Mutating an antibody Fv against aldehyde dehydrogenase

Target, aldehyde dehydrogenase (possibly a single domain): MAIFILKERATSRSMVVRARCTSCARTVAVENAGAEGTMVWRDPNLSSVELVRETDKPGLILKSD

Starting Fv, numbered sequentially along each chain: VH: QVQLVQSGAEVKKPGSSVKVSCKASGGSFSSYGINWVRQAPGQGLEWMGGIPPGYGYINYAQKFQGRVTITADKSTSTAYMELSSLRSEDTAVYYCARTLLDESLKSPILDVWGQGTTVTVSS VL: QSVLTQPPSASGTPGQRVTISCSGSSSNIGDFIVNWYQQLPGTAPKLLIYDDNERPSGVPDRFSGSKSGTSASLAISGLQSEDEADYYCAALDDDLVSWVFGGGIKLTVL

Predicted starting complex, target first:
């Protein structure tokens, strides 16, 4: 299991998801979509998916505005 | 009922630029995504870039990054694609195609295509 | 070089069943829906199959799609002369952040 961050490209909307793979992470996001609809999380042109990699350096993972 | 009508054929010299228009009729223009796909003579389809619905973000294929500019004018329901620094290998038919996003679909689709605009680059 | 791989050509006789293949990777066909387009000579591409196996209104039920793993197939049963065209598979790709197409396959009806 890994941690993924999904971000809508046009807004600050985001999700943090536990999943086994990128498409699995998009599936979880689709299942939890709100008023934005599901296509935001299905379409790479509308949202990104990024693996949170383990590192020994402190750093920002996600900022909510 | 939705139609995409493109501007007419163009003949251009190397090093110049071309701007192709794609006018949408039917439906709500702001609910459309618009994509640009080209096809060189005897070749396959090649995605160049597109504006998703809402027009807050534009995606470009890496191959065309820096040479292509995609814009839209909501007041005229028209999308534009401008390709600069033209070369002979840019000779192609340029299509616009709309992205339909519908919650009844499992995926966005390119459901309606313009008639194509032939751009010929020759010296 | 297309991102999705299709054979360059196929042929069949009227009434025959023909299967057209498309091969991709985990970043496209493996994760995303496959659509199919028909392009008649001198015309724009037309949506033929969406959501892997659904047909738009006006597309005969002799056209069908399927997907397994990173590969997809378009089947045409009861082949007719008007089916002579180029056929493209298409999908979204998470790595390229784009639509990707097969190289196209020219179907000849003999």
């Amino acid at each position: 299991m890994a941690i993924f961050i999904l971000k809508e490209r046009a807004t600050s909307r985001s999700m943090v998801v536990r999943a086994r793979c990128t498409s699995c992470a998009r599936t979880v996001a689709v299942e939890n979509a709100g008023a934005e609809g599901t296509m935001v999380w299905r379409d790479p042109n509308l949202s990104s998916v990024e693996l949170v990699r383990e590192t020994d350096k402190p750093g920002l993972i996600l900022k909510s505005d | 009922q939705v139609q995409l009508v493109q501007s007419g054929a163009e003949v251009k010299k190397p090093g110049s630029s071309v701007k192709v228009s794609c006018k949408a009729s039917g439906g709500s223009f702001s609910s459309y995504g618009i994509n640009w796909v080209r096809q060189a003579p005897g070749q396959g389809l090649e995605w160049m870039g597109g504006i998703p619905p809402g027009y807050g973000y534009i995606n470009y294929a890496q191959k065309f990054q820096g040479r292509v500019t995609i814009t839209a004018d909501k007041s005229t329901s028209t999308a534009y694609m401008e390709l600069s620094s033209l070369r002979s290998e840019d000779t192609a038919v340029y299509y616009c195609a709309r992205t339909l996003l519908d919650e009844s679909l499992k995926s966005p689709i390119l459901d309606v295509w313009g008639q194509g605009t032939t751009v010929t680059v020759s010296s | 070089q297309s991102v999705l791989t299709q054979p360059p050509s196929a042929s069949g006789t009227p009434g025959q069943r023909v299967t057209i293949s498309c091969s991709g990777s985990s970043s496209n066909i493996g994760d995303f829906i496959v659509n199919w387009y028909q392009q008649l000579p001198g015309t724009a591409p037309k949506l033929l199959i969406y959501d892997d196996n659904e047909r738009p209104s006006g597309v005969p039920d002799r056209f069908s799609g399927s997907k397994s793993g990173t590969s997809a197939s378009l089947a045409i049963s009861g082949l007719q002369s008007e089916d002579e065209a180029d056929y493209y598979c298409a999908a979204l790709d998470d790595d390229l952040v784009s639509w990707v197409f097969g190289g196209g396959i020219k179907l000849t009806v003999l």

All structures and binding outcomes here are computed predictions, not measurements.

1. The first variant combines VH Leu101 to Ile, VH Glu103 to Asn, VH Pro108 to Leu and VL Val97 to Met. In the starting design, which serves as the baseline, these residues respectively touch target Met39, Gly37 and Thr38, Met39 and Asp43, and Pro44. Against the baseline, the mutations are predicted to leave the Fv a poorer binder. The variant cannot be placed reliably on the target, so its contacts are unknown. Three changes within CDR-H3 may disturb that loop's fit.

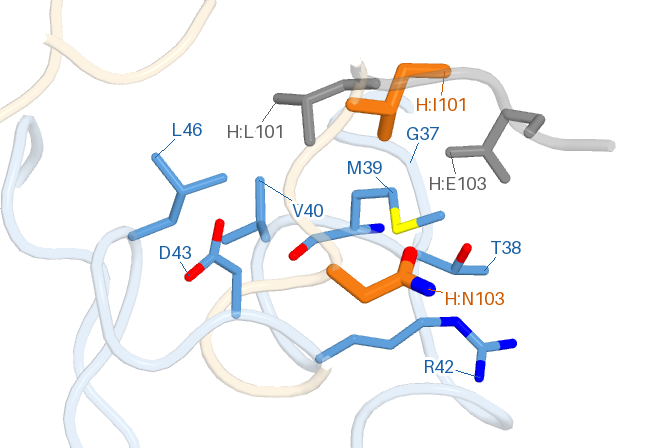
VH Leu101 to Ile and Glu103 to Asn are overlaid on the baseline pose, with old side chains gray, new ones orange and target residues, including Thr38 and Met39, blue. The close-ups each come from a single predicted structure, whose polar contacts are dashed; the text counts only contacts that most of the models share.

2. VH Leu101 to Lys is paired with VL Ser98 to Thr. The leucine rests against target Met39, and the serine grazes target Asn45. The predicted effect on binding is unfavorable. No dependable structure of the complex emerges. A charged lysine may be a poor neighbor for methionine, although the threonine could also contribute.

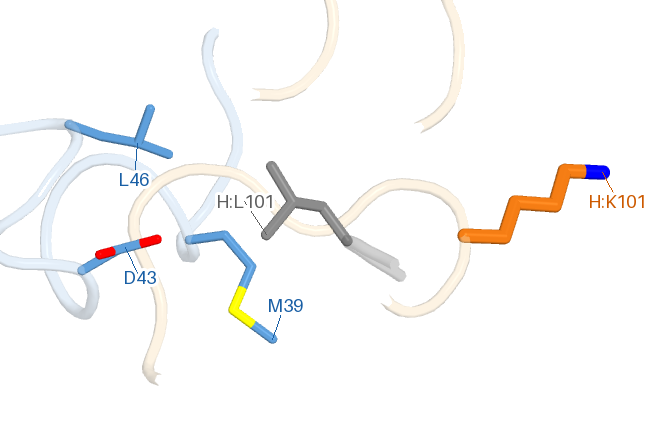
VH Leu101 to Lys is overlaid on the baseline pose near target Met39, Asp43 and Leu46.

3. VH Asp102 to Trp replaces a CDR-H3 residue in marginal contact with target Met39. Bearing this mutation, the Fv is expected to bind less strongly. Its position on the target is uncertain, so contacts offer no explanation. The loop may lack room for an indole ring or rely on aspartate for its shape.

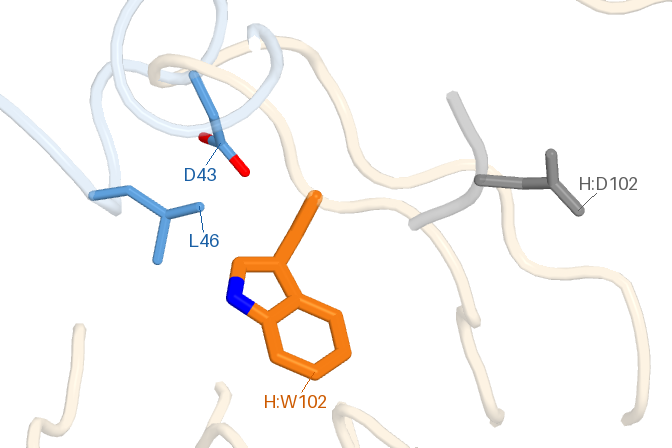
VH Asp102 to Trp is overlaid on the baseline pose near target Asp43 and Leu46.

4. VL Asp94 to Tyr changes the CDR-L3 residue that forms a salt bridge with target Arg26. The modelled hold on the target is looser. The new contacts cannot be assigned, but neutral tyrosine cannot pair charges with arginine, which probably accounts for the loss.

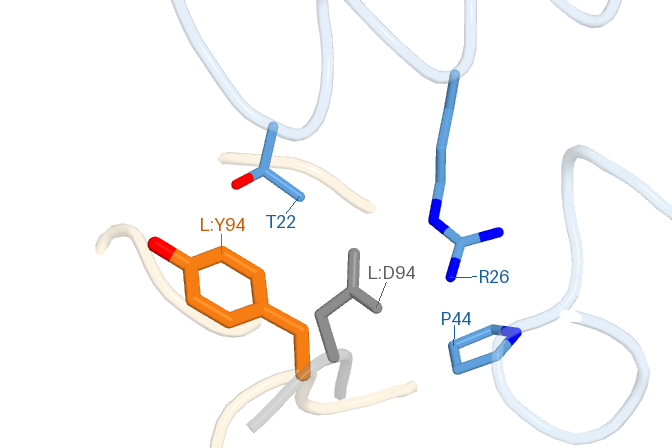
VL Asp94 to Tyr is overlaid on the baseline pose near target Thr22, Arg26 and Pro44.

5. VH Leu101 to Tyr puts an aromatic ring in place of the leucine lying against target Met39. The prediction is a far better binder. Tyrosine keeps that contact, extends to target Asp43 and Leu46, and hydrogen-bonds to Asp43. It appears to suit a mixed patch, offering a ring to the two hydrophobic side chains and a hydroxyl to the acid. This variant becomes the baseline.

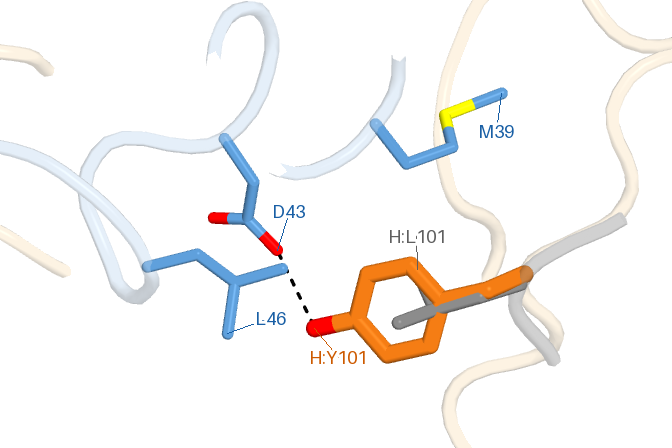
VH Leu101 to Tyr is shown with target Met39, Asp43 and Leu46.

6. Four VH mutations come together: Ser28 to Thr, Tyr57 to Val, Glu103 to Asp and Lys106 to Asp. Ser28 has no stable contact, while Tyr57 touches target Arg9, Ala10 and Asn45, hydrogen-bonding to the Asn45 backbone. Glu103 hydrogen-bonds to target Thr38, and the Lys106 backbone to target Arg42. Introducing the set is predicted to lower binding. VH Val57 retains only target Arg9, and VH Asp103 scarcely reaches target Thr38. VH Thr28 stays out of contact, and VH Asp106 keeps the backbone bond. The shorter side chains at 57 and 103 are plausible causes, but neither is tested alone.

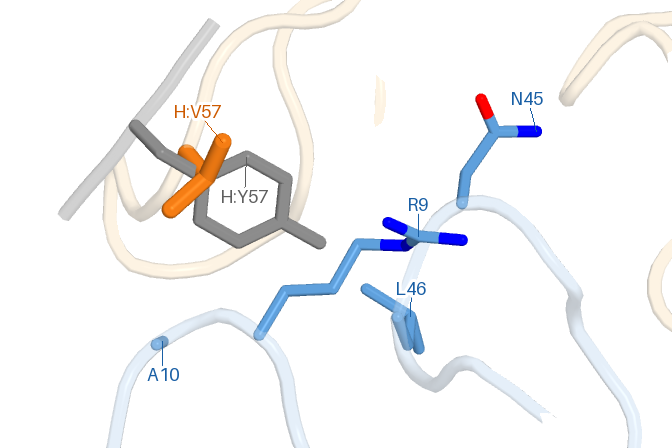
VH Tyr57 to Val is shown with target Arg9, Ala10, Asn45 and Leu46.

7. VL Asp93 to Phe alters a CDR-L3 residue that only brushes target Pro44. Against the baseline, it is predicted to leave the Fv a much poorer binder. No reliable binding mode is found, and so faint an original contact does not explain the loss. The aspartate may support the loop that presents VL Leu92 and Asp94.

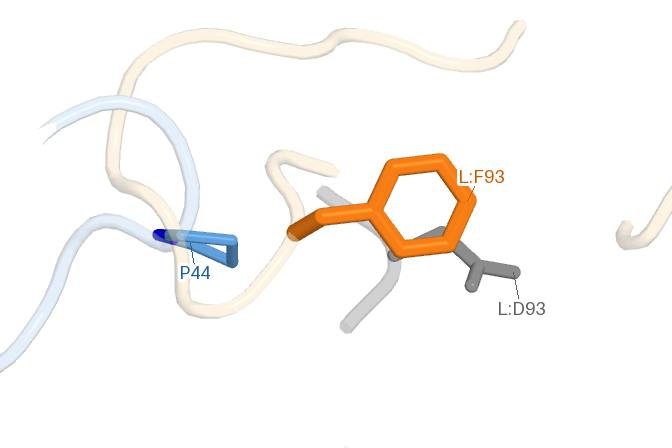
VL Asp93 to Phe is overlaid on the baseline pose beside target Pro44.

8. VH Glu103 to Tyr accompanies VL Leu92 to Asn, Asp93 to Ile and Val97 to Thr. The glutamate contacts target Gly37 and Thr38, the leucine target Asp43 and Pro44, and the valine target Arg9, while the aspartate skims target Pro44. The computed effect on binding is strongly unfavorable. The complex is too uncertain to inspect. Possible costs include the glutamate's hydrogen bonds to Thr38 and the leucine's nonpolar cover for Pro44, and VL Asp93 has already proved sensitive to replacement.

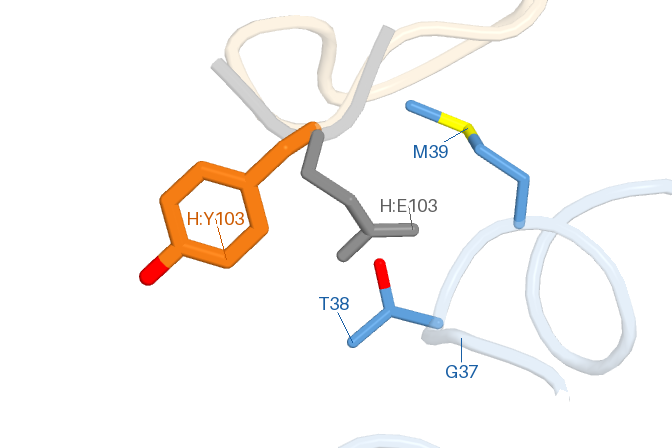
VH Glu103 to Tyr is overlaid on the baseline pose near target Gly37, Thr38 and Met39.

9. This variant carries VL Asp31 to Glu, Phe32 to Val, Leu92 to Arg and Ser98 to Tyr. The aspartate hydrogen-bonds to target Ser23, the phenylalanine meets target Arg26 and Pro44, the leucine meets target Asp43 and Pro44, and the serine grazes target Asn45. Bearing these mutations, the Fv is expected to bind far less strongly. Its contacts are unresolved. Shrinking one hydrophobic partner of Pro44 and giving another a charge probably spoils the packing around that proline.

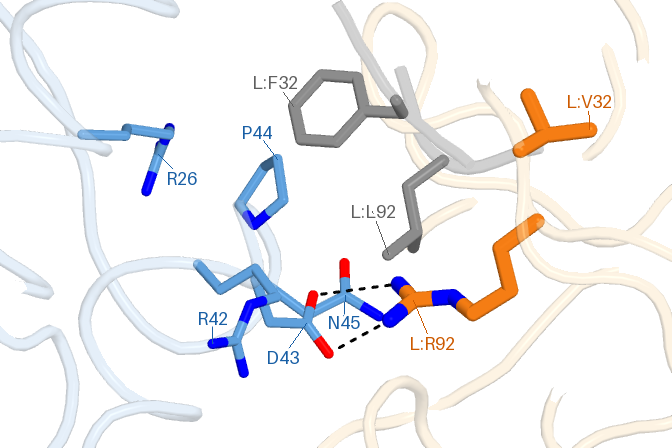
VL Leu92 to Arg and Phe32 to Val are shown with target Arg26, Asp43 and Pro44.

10. VH Tyr101 to His is combined with VH Lys106 to Asp. The tyrosine spans target Met39, Asp43 and Leu46, and the lysine's backbone bonds to target Arg42. The modelled hold is much looser, and no trustworthy arrangement emerges. Histidine may cover the hydrophobic patch poorly, but the aspartate, also present in variant 6, could share the blame.

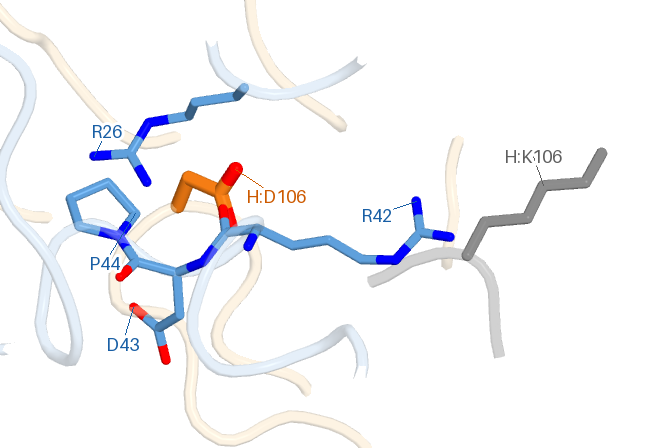
VH Lys106 to Asp is overlaid on the baseline pose near target Arg26, Arg42 and Asp43.

11. VH Pro52 to Ser and Tyr57 to Val both fall in CDR-H2. The proline lies against target Leu46, and the tyrosine contacts target Arg9, Ala10 and Asn45. The prediction is a better binder. Ser52 hardly reaches Leu46, but Val57 now rests on it, and VH Tyr55 gains contacts with target Val40 and Leu46. Removing the proline may let the loop settle onto this hydrophobic surface. Val57 also appears in the unfavorable variant 6, so the credit belongs to the pair, and both enter the baseline.

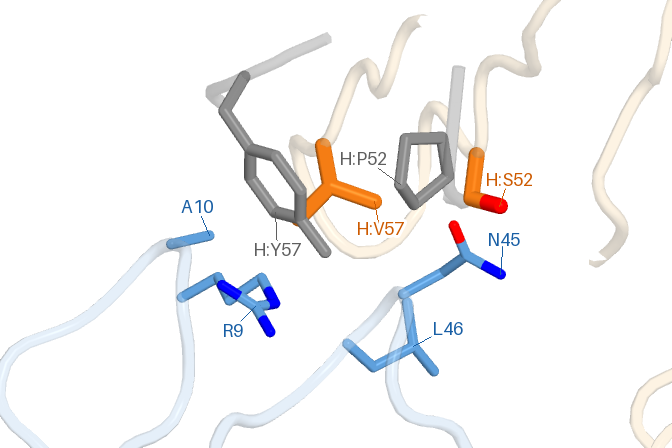
VH Tyr57 to Val and Pro52 to Ser are shown with target Arg9, Ala10, Asn45 and Leu46.

12. VH Ser52 to Leu and Val57 to Ile join VL Val97 to Tyr and Ser98 to Arg. Both VH residues sit by target Leu46, while VL Val97 touches target Arg9 and VL Ser98 grazes target Asn45. Introducing the four is predicted to lower binding sharply. Leu52 meets target Leu46, Ile57 adds target Ala10, and Tyr97 adds target Pro44 and Ser48, while Arg98 stays marginal. However, VH Tyr55 loses target Val40, and VH Asn59 loses its bond to the target Asn45 backbone. The extra bulk may displace interactions worth more than those it adds.

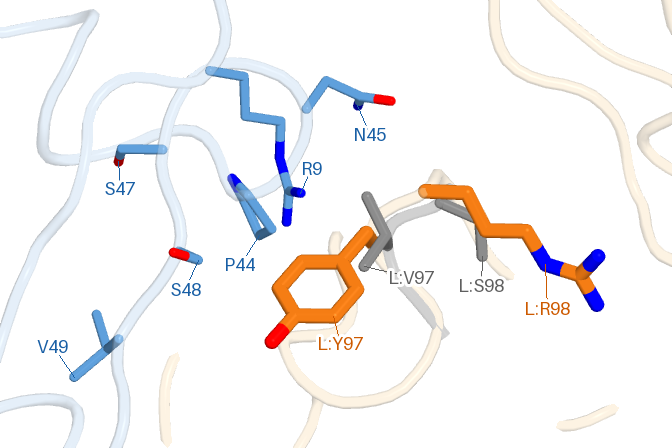
VL Val97 to Tyr and Ser98 to Arg are shown with target Arg9, Pro44, Asn45 and Ser48.

13. VL Phe32 to Trp enlarges the CDR-L1 ring lying against target Arg26 and Pro44. Against the baseline, it is predicted to leave the Fv a poorer binder. Tryptophan keeps both contacts and adds target Arg42 and Asp43. VH Pro108 also gains Arg42, while VL Asp94 loses its contact with Pro44. These changes do not readily explain the result, though the larger ring may crowd CDR-L3.

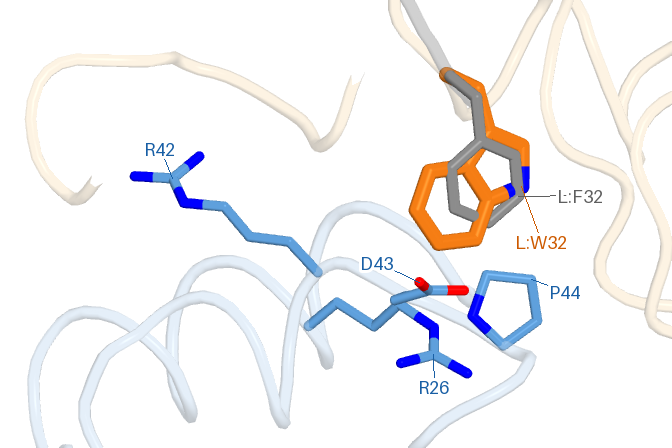
VL Phe32 to Trp is shown with target Arg26, Arg42, Asp43 and Pro44.

14. VH Glu103 to Gln and Lys106 to Glu come with VL Asp94 to Glu and Trp99 to Glu. The original VH residues hydrogen-bond to target Thr38 and Arg42 respectively, the aspartate pairs with target Arg26, and the tryptophan brushes target Asn45. The predicted effect on binding is strongly unfavorable. With no credible model of the complex, the cause stays open. One possibility is that a charge in place of the large tryptophan unsettles the packing beneath the loops.

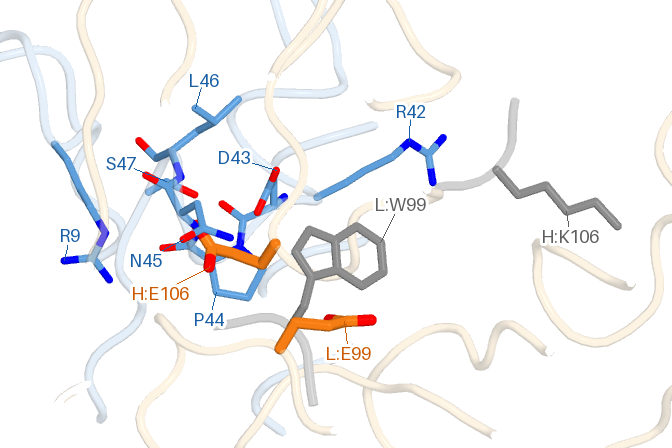
VH Lys106 to Glu and VL Trp99 to Glu are overlaid on the baseline pose near target Arg42 and Asn45.

15. VL Ser98 to Asn changes a residue in glancing contact with target Asn45. Bearing this mutation, the Fv is expected to bind less strongly. Asparagine engages Asn45 no better, and VL Asp94 loses contact with target Pro44. A larger side chain here may shift CDR-L3 without gaining anything in return.

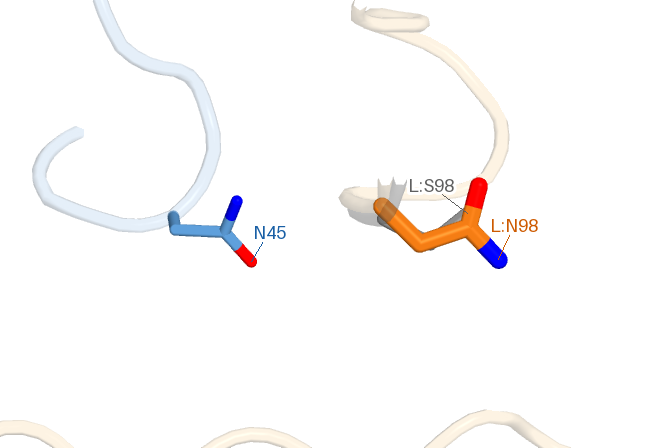
VL Ser98 to Asn is shown with target Asn45.

16. VL Ile33 to Gly is paired with VL Asp94 to Glu. The isoleucine has no lasting target contact, while the aspartate pairs with target Arg26 and touches target Pro44. The modelled hold is about the same. Glutamate keeps the salt bridge and meets target Thr22 instead of Pro44. VL Val97 gains target Asn45, and VL Leu92 loses target Asp43. Preserving the charge probably makes the exchange tolerable, in contrast to variant 4. Neither mutation is carried forward from this variant.

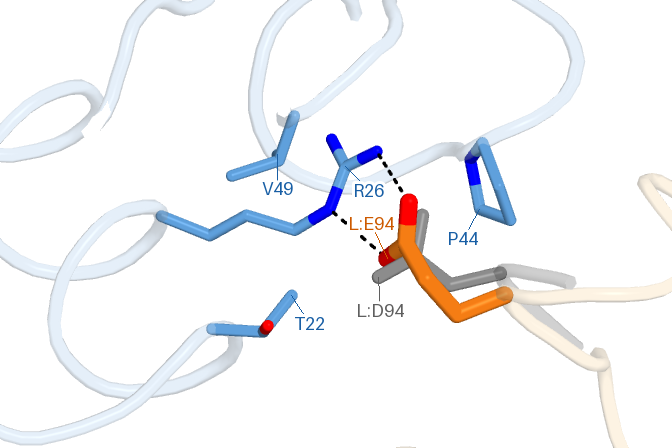
VL Asp94 to Glu is shown with target Thr22, Arg26, Pro44 and Val49.

17. VL Trp99 to Tyr substitutes a smaller aromatic residue for one that lightly touches target Asn45. Introducing it is predicted to lower binding. The direct contact stays faint, but VH Asn59 loses its hydrogen bonds to target Asn45, and VH Tyr101 loses its bond to target Asp43. The tryptophan therefore seems to brace the VH residues that engage the target.

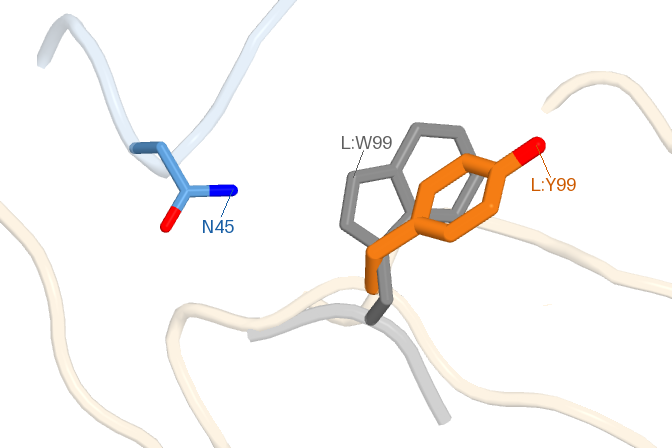
VL Trp99 to Tyr is shown with target Asn45.

18. VH Ser52 to Gly and Gly56 to Tyr are combined with VL Asp94 to Glu and Ser98 to Gly. The aspartate contacts target Arg26 and Pro44, while the other three only skim target Leu46, Ala10 and Asn45 respectively. The prediction is a better binder. VH Tyr56 rests on target Ala10, and VH Val57 moves from target Leu46 to Arg9 and Ala10. VH Gly52 makes no stable contact, and VH Tyr55 leaves target Val40 and Leu46. VL Glu94 keeps the salt bridge and Pro44 and adds target Thr22, while VL Gly98 remains peripheral. The glycines may give both loops room to adjust, although no mutation can be credited alone. All four are kept.

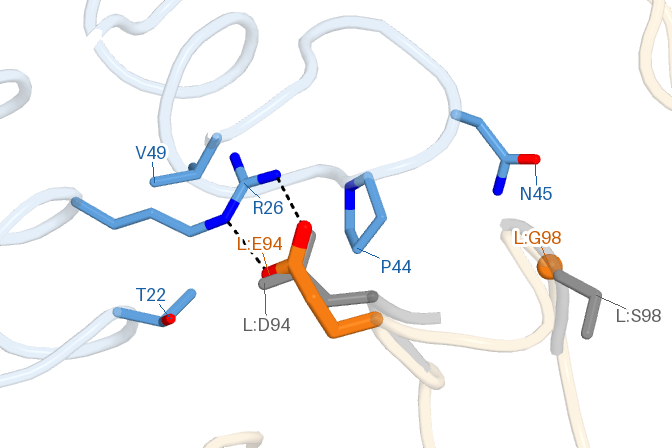
VL Asp94 to Glu and Ser98 to Gly are shown with target Thr22, Arg26, Pro44 and Asn45.

Variant 18 is the best design overall, with a confidently modelled interface and far better predicted binding than the start. It differs from the start by VH Gly52, Tyr56, Val57 and Tyr101 and VL Glu94 and Gly98.

Final Fv: VH: QVQLVQSGAEVKKPGSSVKVSCKASGGSFSSYGINWVRQAPGQGLEWMGGIGPGYYVINYAQKFQGRVTITADKSTSTAYMELSSLRSEDTAVYYCARTLYDESLKSPILDVWGQGTTVTVSS VL: QSVLTQPPSASGTPGQRVTISCSGSSSNIGDFIVNWYQQLPGTAPKLLIYDDNERPSGVPDRFSGSKSGTSASLAISGLQSEDEADYYCAALDEDLVGWVFGGGIKLTVL

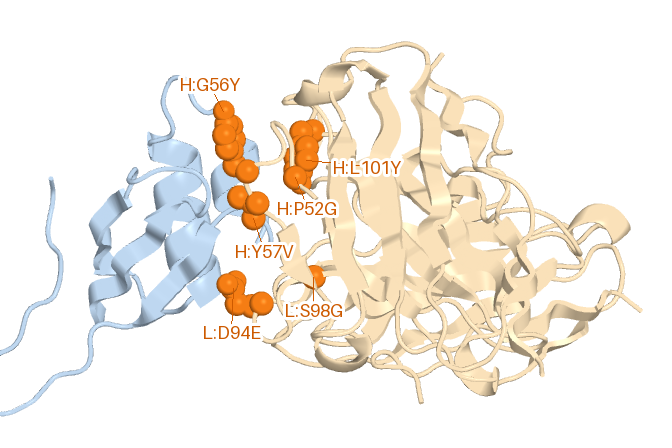
The final complex is shown with the target pale blue, the Fv pale orange and side chains that differ from the start as orange spheres.

Against this target, the predictions most clearly favor tyrosine at VH 101, covering target Met39 and Leu46 and hydrogen-bonding to Asp43. Around it, the favored designs keep VH Pro108 against target Met39 and Asp43, along with hydrogen bonds from VH Glu103 to target Thr38, VH Asn59 to target Asn45 and the VH 106 backbone to target Arg42. In CDR-H2, a small residue at 52 with Tyr56 and Val57 beside target Arg9 and Ala10 is favored as a combination.

In VL, the predictions favor Phe32 and Leu92 around target Pro44, Asp31 at target Ser23, and an acidic residue at 94 for target Arg26. They also favor keeping VL Asp93, VL Trp99 and VH Asp102, despite their slight direct contacts. They argue against enlarging VL 32 or 98, removing the charge at VL 94, and adding bulk merely to touch more of the target.